A binder for this site on a cupin domain-containing protein from Solirubrobacterales has to satisfy two kinds of chemistry at once. Aromatic and aliphatic side chains offer surface that can be buried away from water, but they lie among charged residues and glycine-rich loops, whose polar groups need new partners when that water is displaced. The binder here is a nanobody, which approaches the site with its three variable loops (CDR1, CDR2 and CDR3) and part of its framework.

Target sequence: MTGFSTVNLLEIEDSTGDRAPGMEARFGRKHLNSRDLGVSLFRYAPNLRSPMAHSHREQEEAYVVVAGSGRVLLDDQVQDLHQWDVVRVAPEIVRAFEAGPNGLDIIAIGGPKPPEGDGVPGTAAWPDAQ

Starting nanobody: QVQLVESGGGLVQAGDSLRLSCAASGLTISDYLVGWFRQAPGREREFVASISTGGELTYGTDSVKGRFAISRDNAKNTMYLQMNSLKPEDTAVYYCAADDGDLDAWDLFYWGQGTQVTVSS

Here is the predicted structure of the unmutated complex.
Amino acid sequence: MTGFSTVNLLEIEDSTGDRAPGMEARFGRKHLNSRDLGVSLFRYAPNLRSPMAHSHREQEEAYVVVAGSGRVLLDDQVQDLHQWDVVRVAPEIVRAFEAGPNGLDIIAIGGPKPPEGDGVPGTAAWPDAQ
Amino acid sequence: QVQLVESGGGLVQAGDSLRLSCAASGLTISDYLVGWFRQAPGREREFVASISTGGELTYGTDSVKGRFAISRDNAKNTMYLQMNSLKPEDTAVYYCAADDGDLDAWDLFYWGQGTQVTVSS
């Protein structure tokens, strides 16, 4: 198609519907007609944990904190997240997010997506109950 | 409208077997990643087992693998979880879930309302 495209992620319709109260998810891959890149916006209401954890078969991903703060679970380890932190996650690492008291907005960037899908459900091993 | 309805839960003794069913409407299960999760009081929801659109099976832990078997019947639009050699630690509400596979993230599942499994010692 064309060699370039532009979309404002906030103009993409939120895909969560009723399935994830307190979240927004806006997926750029299709709107950009991107072959090799996923670029998505995820927003989490204050104190919200991801409903579940996941990993990938093939895609490496990176997550950029663009607003707010929180924590990320990476297998059995937890790291604090602050604005402009970037977390690179190898495919096999189980990840989940928790928003801080002012919420959490992240940009997720993924590599090429295999045709059969890439996500693998996982269990969040948070060390503290919510 | 998508609906997932679990059945087959109940109270059983350690060592018993149960088969859970998840009947789906509003979606065709062969087009979705489908699976089972469980949640005991005060714990996070735990992944149990899934079937990808391509038929690949994934199990959450080694203790579940070998005791539990996930399957689906596309003609009945239903998936199953066969649970053998049940232990008290398997006590939980069991949820079926489906993810449309089109999204770049796996946080957006359709969920059933759950069925209680209680395993007494």
């Amino acid at each position: 198609m064309t060699g370039f495209s532009t979309v404002n992620l906030l103009e993409i319709e939120d895909s969560t519907g009723d399935r994830a109260p307190g979240m927004e998810a806006r997926f750029g891959r299709k709107h950009l007609n991107s072959r090799d890149l996923g670029v998505s916006l995820f927003r989490y209401a204050p104190n919200l944990r991801s409903p579940m954890a996941h990993s990938h078969r093939e895609q490496e991903e990176a997550y950029v904190v663009v607003a707010g703060s929180g924590r990320v679970l990476l297998d059995d380890q937890v790291q604090d997240l602050h604005q402009w932190d970037v977390v690179r996650v190898a495919p096999e690492i189980v990840r989940a997010f928790e928003a801080g008291p002012n919420g959490l907005d992240i940009i997720a960037i993924g590599g090429p997506k295999p045709p059969e899908g890439d996500g693998v459900p996982g269990t969040a091993a948070w060390p503290d109950a919510q | 409208q998508v609906q997932l309805v679990e059945s087959g839960g109940g109270l059983v003794q350690a060592g018993d077997s149960l088969r859970l069913s998840c009947a789906a409407s509003g979606l065709t299960i062969s087009d979705y990643l489908v699976g089972w999760f469980r949640q005991a009081p005060g714990r996070e929801r735990e992944f149990v087992a899934s079937i990808s659109t391509g038929g690949e099976l994934t199990y959450g832990t080694d203790s579940v693998k070998g005791r539990f078997a996930i399957s689906r019947d596309n003609a009945k639009n239903t998936m199953y979880l066969q649970m053998n050699s049940l232990k008290p630690e398997d006590t939980a509400v069991y949820y079926c879930a489906a993810d449309d596979g089109d999204l770049d993230a796996w946080d957006l599942f359709y969920w059933g309302q759950g069925t209680q499994v209680t395993v007494s010692s």

Every structure and every change in binding described here is a computed prediction rather than a measurement. Residues are numbered sequentially along each chain, not by an antibody scheme. Each round makes one or more replacements in the parent sequence, meaning the best nanobody so far, and compares the variant with it.

## Round 1: D104→S and L108→F

For binding to the target, D104→S with L108→F is predicted to be harmful. In the parent's CDR3, D104 forms a salt bridge with target R29 and rests against target F27. Binder L108 lies against target S15, T16 and F27 and makes a backbone hydrogen bond to target R19.

The variant cannot be placed reliably on the target, so its contacts are unknown. Either the lost charge or the bulkier ring could be responsible, and the parent sequence is kept.

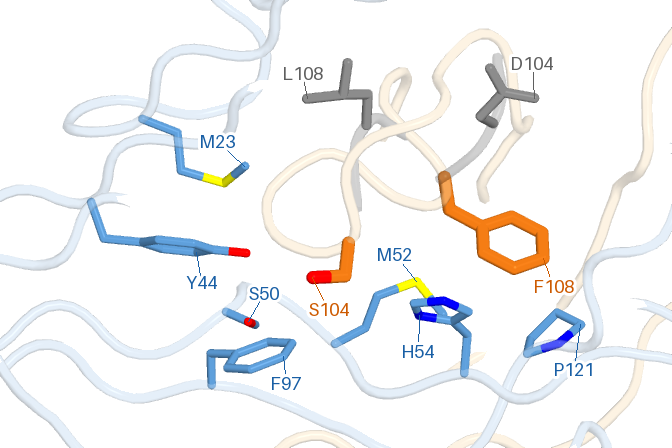
D104→S and L108→F are overlaid on the parent's pose near target M23, Y44, M52 and H54, with old side chains in gray, new ones in orange and target residues in blue. Here and below, any dashes link polar atoms that lie close in one sampled model; the text counts only contacts that most of the models share.

## Round 2: D104→L

The computed verdict on D104→L is reduced binding. Leucine resembles aspartate in its branching and might suit the ring of target F27, but it cannot pair with the positive charge of target R29. No dependable structure emerges, so it is only an inference that nonpolar surface fails to repay the lost salt bridge. The binder retains D104.

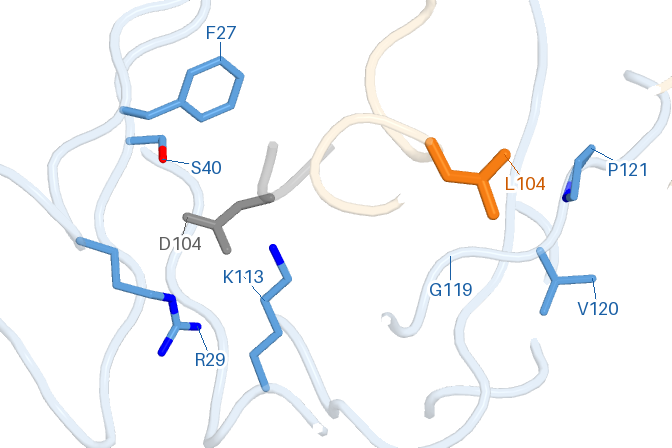
D104→L is overlaid on the parent's pose beside target F27, R29 and K113.

## Round 3: L108→G and F109→R

Together, L108→G and F109→R are predicted to weaken binding greatly. Glycine removes the CDR3 side chain that covers target S15, T16 and F27, while arginine puts a charge where binder F109 meets target M52. Both changes plausibly sacrifice hydrophobic burial, but their effects cannot be separated, and the variant's bound position is uncertain. Neither is kept.

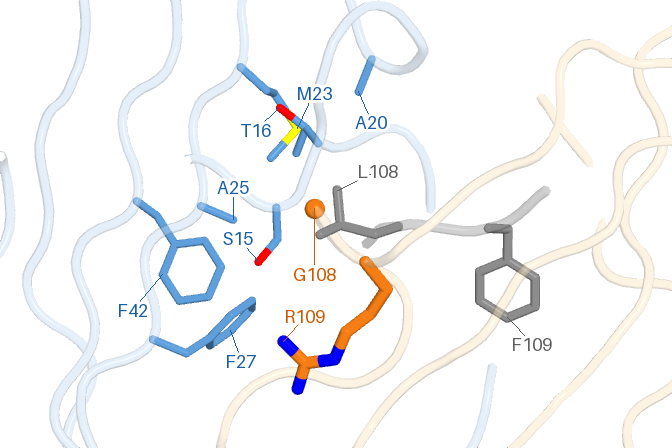
L108→G and F109→R are shown with target S15, T16, M23 and F27.

## Round 4: D104→T

Against the parent sequence, D104→T is predicted to lose on binding. Threonine can form hydrogen bonds, but it offers target R29 no countercharge, and again no trustworthy complex results. With both a polar and a nonpolar single replacement faring worse, the negative charge seems to be what matters here. Binder D104 stays.

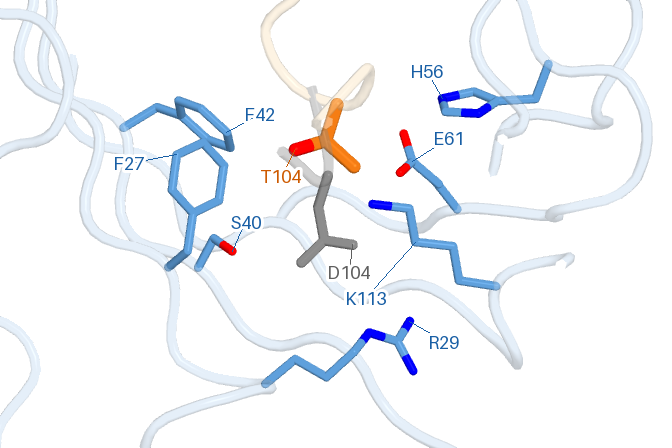
D104→T is shown with target F27, R29, F42 and K113.

## Round 5: L33→N

L33→N is expected to leave binding about as it is. The CDR1 leucine touches target P121, whereas asparagine finds no lasting partner. Meanwhile, binder W106 gains contact with target P121 and a hydrogen bond to the backbone of target G119, but leaves target H54 and D118. Binder A105 also loses target F42. These shifts may roughly cancel, and the parent sequence stands.

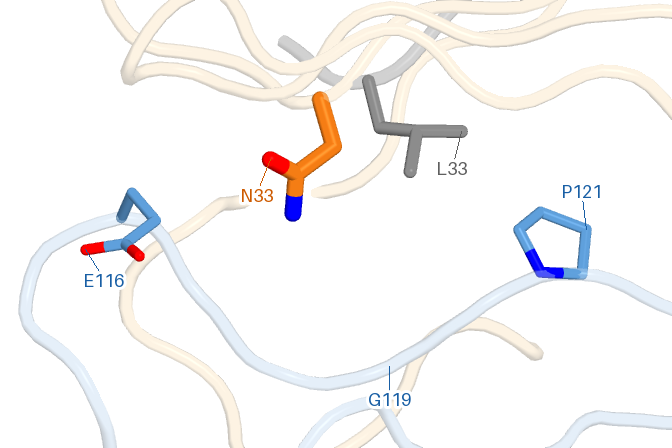
L33→N is shown with target E116, G119 and P121.

## Round 6: L108→E

For binding, L108→E is predicted to be very harmful. The replacement brings a carboxylate to the CDR3 position that nestles against target S15, T16 and F27. Stripping water from a charge is costly, and nearby target R19 apparently does not compensate, although there is no reliable model of the variant to confirm this. This position is therefore sensitive in its own right, and it remains leucine.

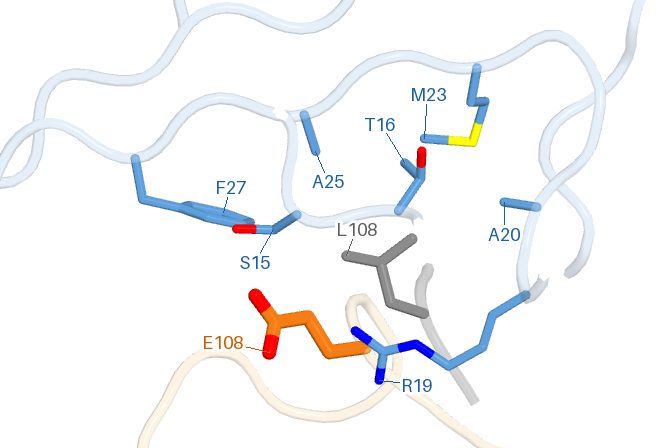
L108→E is overlaid on the parent's pose among target S15, T16, R19 and F27.

## Round 7: S52→N

The computed verdict on S52→N is improved binding. The CDR2 serine has no persistent contact with the target, but the longer asparagine reaches target E116. That added contact may explain the gain, even though binder E56 now sits close to the like charge of target E116. The variant becomes the parent sequence.

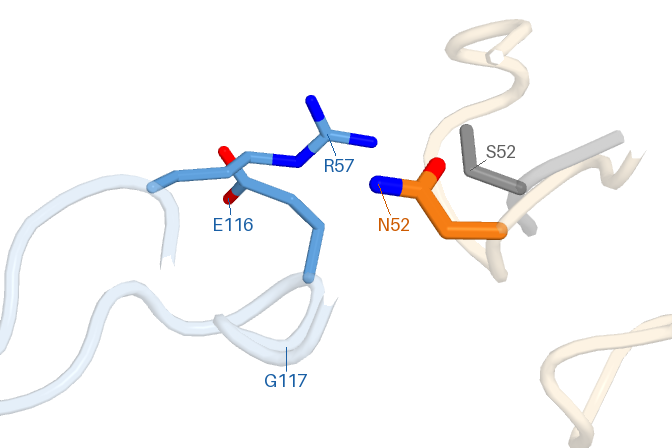
S52→N is shown with target R57, E116 and G117.

## Round 8: W106→L

In the calculations, W106→L is predicted to strengthen binding. The CDR3 tryptophan lies against target H54, G117, D118 and G119. Leucine keeps target H54 and G119 but exchanges the others for the nonpolar V120 and P121. Elsewhere, binder D104 gains a hydrogen bond to target Q59, while binder N52 and D102 ease away from target E116 and K30, respectively, and binder L103 loses a backbone hydrogen bond to target K113.

A compact aliphatic group probably fits this surface better than the broad indole ring. L106 is carried forward.

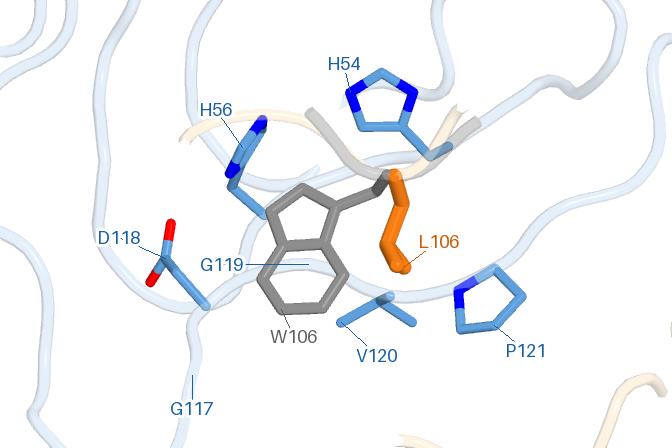
W106→L is shown with target H54 and the stretch from G117 to P121.

## Round 9: L106→N

Against the parent sequence, L106→N is expected to lose on binding. Asparagine still touches target H54 and G119 and adds a hydrogen bond to the latter's backbone, but it gives up target V120 and P121. Binder L103 and D104 gain polar contacts with target K113, while hydrogen bonds from binder D104 to target Q59 and from binder L108 to target R19 disappear.

Since leucine and asparagine are similar in size, the comparison suggests that nonpolar contact is worth more here than a hydrogen bond. Leucine stays.

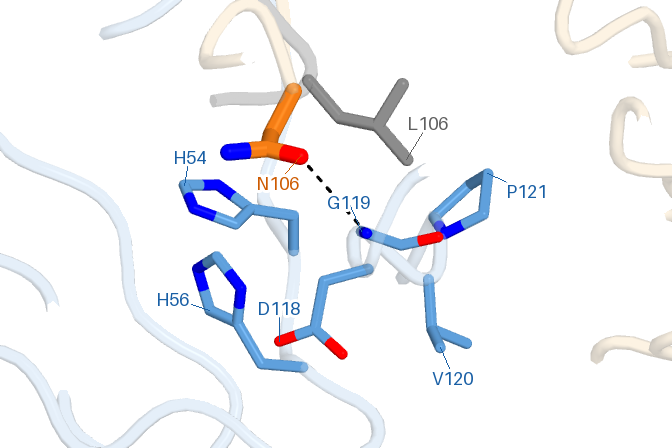
L106→N is shown with target H54, G119, V120 and P121.

## Round 10: E56→I and T58→D

The pair E56→I and T58→D is expected to improve binding. In the parent's CDR2, E56 forms a salt bridge with target R57, and T58 touches target V120. Afterward, binder D58 takes over the salt bridge while keeping the valine contact, and binder I56 lies against target R57 and E116.

Moving the acid plausibly preserves attraction to the arginine while relieving repulsion from target E116. Neither replacement can be credited alone, and both enter the parent sequence.

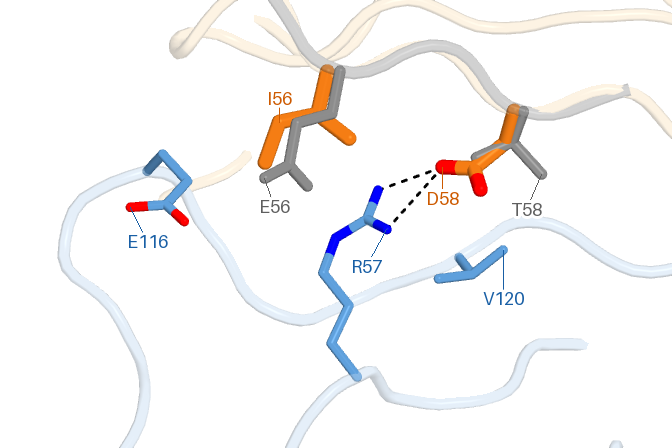
E56→I and T58→D are shown with target R57, E116 and V120.

## Round 11: D102→E

For binding, D102→E is predicted to be of little consequence. In CDR3, D102 forms salt bridges with target K30 and K113, whereas the longer glutamate shows only a backbone hydrogen bond to K113. Bridges to flexible lysines often contribute little when water competes for the charges, which may explain the tolerance. The parent sequence is unchanged.

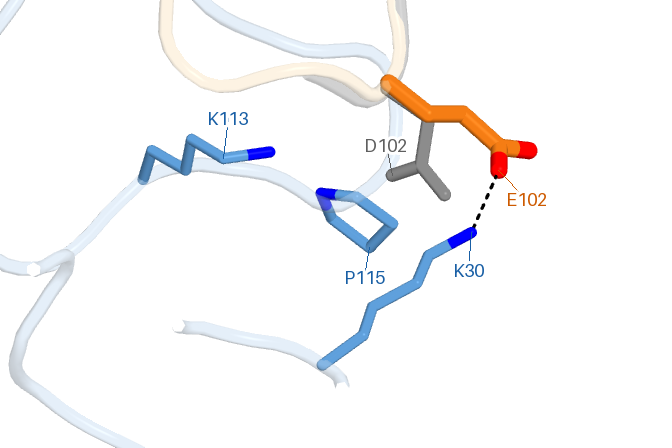
D102→E is shown with target K30, K113 and P115.

## Round 12: A105→S

The computed verdict on A105→S is essentially unchanged binding. Either small side chain at this CDR3 position sits against target F27 and F42, so there appears to be room for a hydroxyl. Binder L103 gains a backbone hydrogen bond to target K113 and binder D107 meets target M23, while binder F109 loses target P121. Alanine is retained.

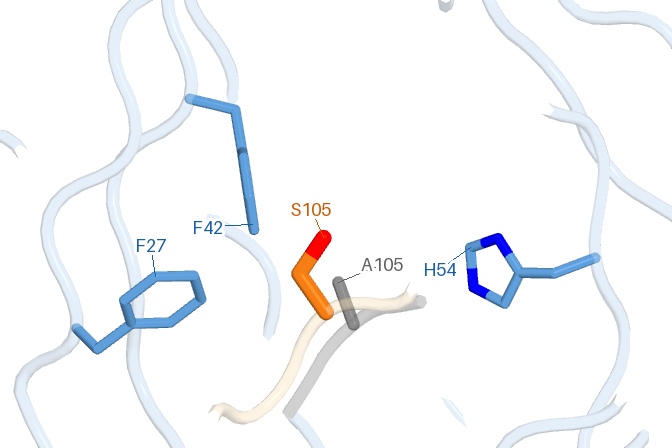
A105→S is shown with target F27, F42 and H54.

## Round 13: T53→S

T53→S is predicted to leave binding much the same. The CDR2 threonine forms a hydrogen bond with the backbone of target E116, whereas serine, despite keeping a hydroxyl, only grazes that residue. The bond seems to add little net stability. The parent sequence keeps T53.

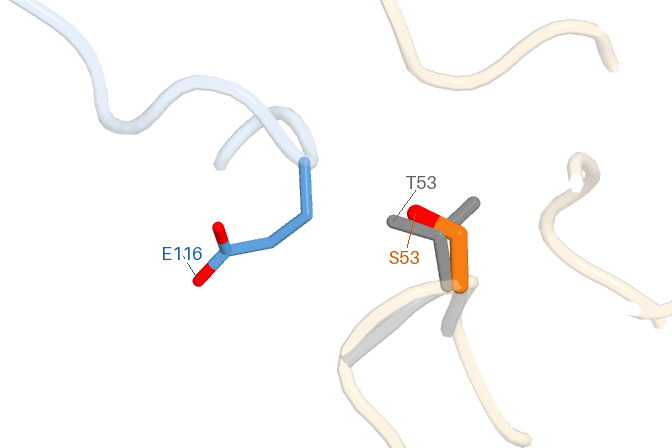
T53→S is shown beside target E116.

## Round 14: N52→G

Against the parent sequence, N52→G loses on predicted binding. By now, binder N52 only brushes target R57, E116 and G117, and glycine makes no sustained contact. Such a faint loss hardly explains the result. One possibility is that glycine loosens CDR2, making the loop costlier to order against the target. Asparagine stays.

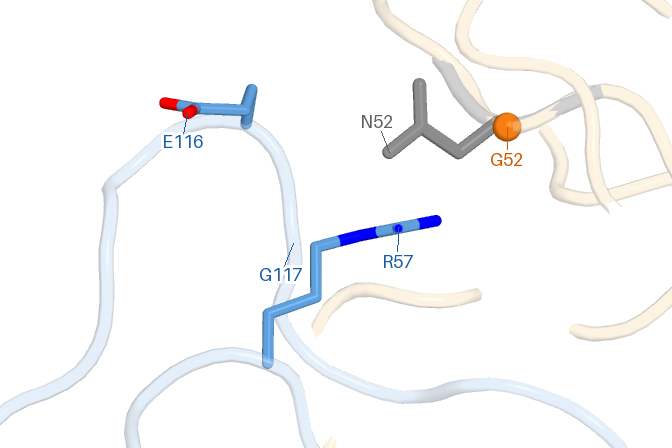
N52→G is shown with target R57, E116 and G117.

## Round 15: G54→K and D58→Q

G54→K with D58→Q is expected to weaken binding. In CDR2, lysine makes fuller contact with target E116 than glycine does, but forms no salt bridge. Glutamine keeps target V120 while losing the bridge to target R57. Binder I56 also parts from that arginine, and binder L108 gains target A25.

The weakened hold on target R57 is a plausible cause, although replacing glycine could also strain the loop. Neither replacement is adopted.

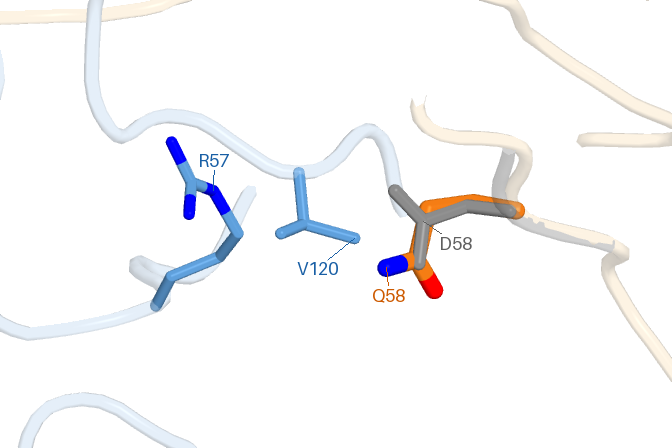
D58→Q is shown with target R57 and V120.

## Round 16: D102→E and A105→S

For binding, combining D102→E with A105→S is predicted to make little difference. Binder E102 now bridges to target K30 but not K113, and binder S105 remains against target F27 and F42. Binder F109 again loses target P121. Two individually neutral CDR3 replacements thus show no sign of cooperating, and the parent sequence stands.

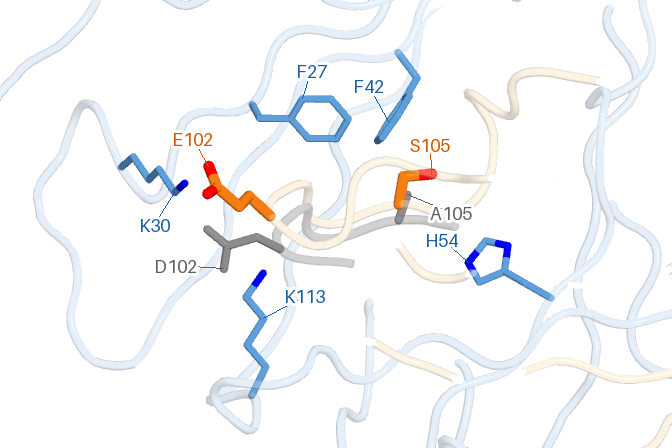
D102→E and A105→S are shown with target F27, K30, F42 and K113.

## Round 17: I29→V and D102→E

The computed verdict on I29→V with D102→E is roughly unchanged binding. Neither isoleucine nor valine at this CDR1 position holds a contact with the target. Binder E102 loses the lysine salt bridges and only skims target K113, while binder N52 settles against target E116. Those bridges again appear dispensable, but neither replacement is carried forward.

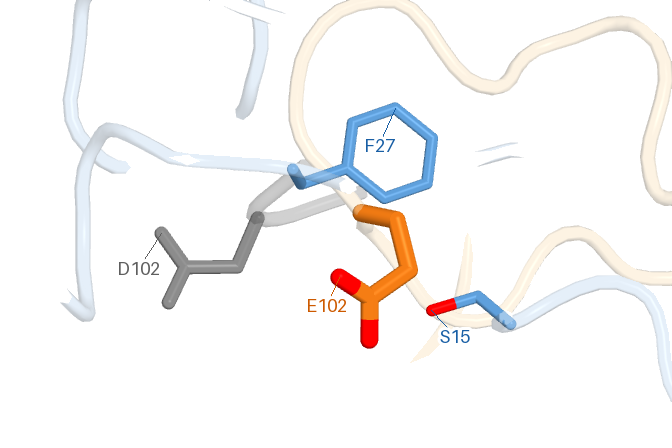
D102→E is shown with target S15 and F27, with the parent nanobody overlaid on the variant's pose.

## What the target asks of a binder

The best design carries S52→N, E56→I, T58→D and W106→L. It is predicted to bind far better than the starting nanobody, and its interface is modelled with confidence.

Final nanobody: QVQLVESGGGLVQAGDSLRLSCAASGLTISDYLVGWFRQAPGREREFVASINTGGILDYGTDSVKGRFAISRDNAKNTMYLQMNSLKPEDTAVYYCAADDGDLDALDLFYWGQGTQVTVSS

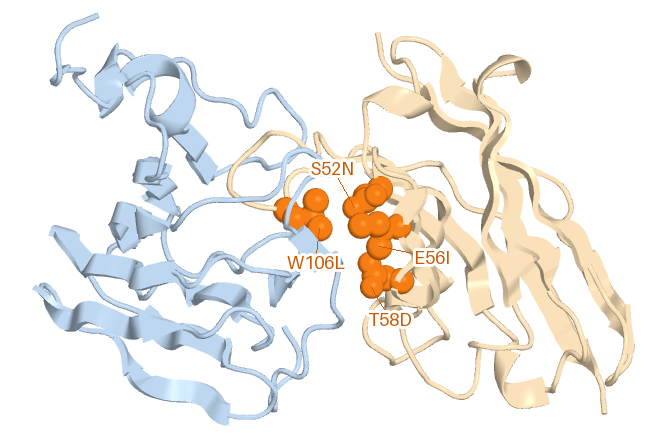
The final complex shows the target in pale blue and the binder in pale orange, with side chains that differ from the start as orange spheres.

The predictions favor a CDR3 that combines nonpolar contact with a well-placed charge: aspartate at binder position 104 to pair with target R29, leucine at 108 against target S15, T16 and F27, and leucine at 106 against target H54, V120 and P121. In CDR2, they favor asparagine at 52, together with the pairing of a nonpolar side chain at 56 and an acid at 58 around target R57. Binder F37, F47 and F109 add aromatic contact over the target surface around M52 and P121, although none is tested alone.

Binder positions 33, 53, 102 and 105 tolerate the replacements tried, so not every modelled hydrogen bond or salt bridge needs preserving. The predictions argue against removing the charge at binder position 104, placing a bulky ring or a polar amide at 106, and using glycine at 52. They also suggest caution in neutralizing position 58, and among single replacements they disfavor most strongly an acid at 108.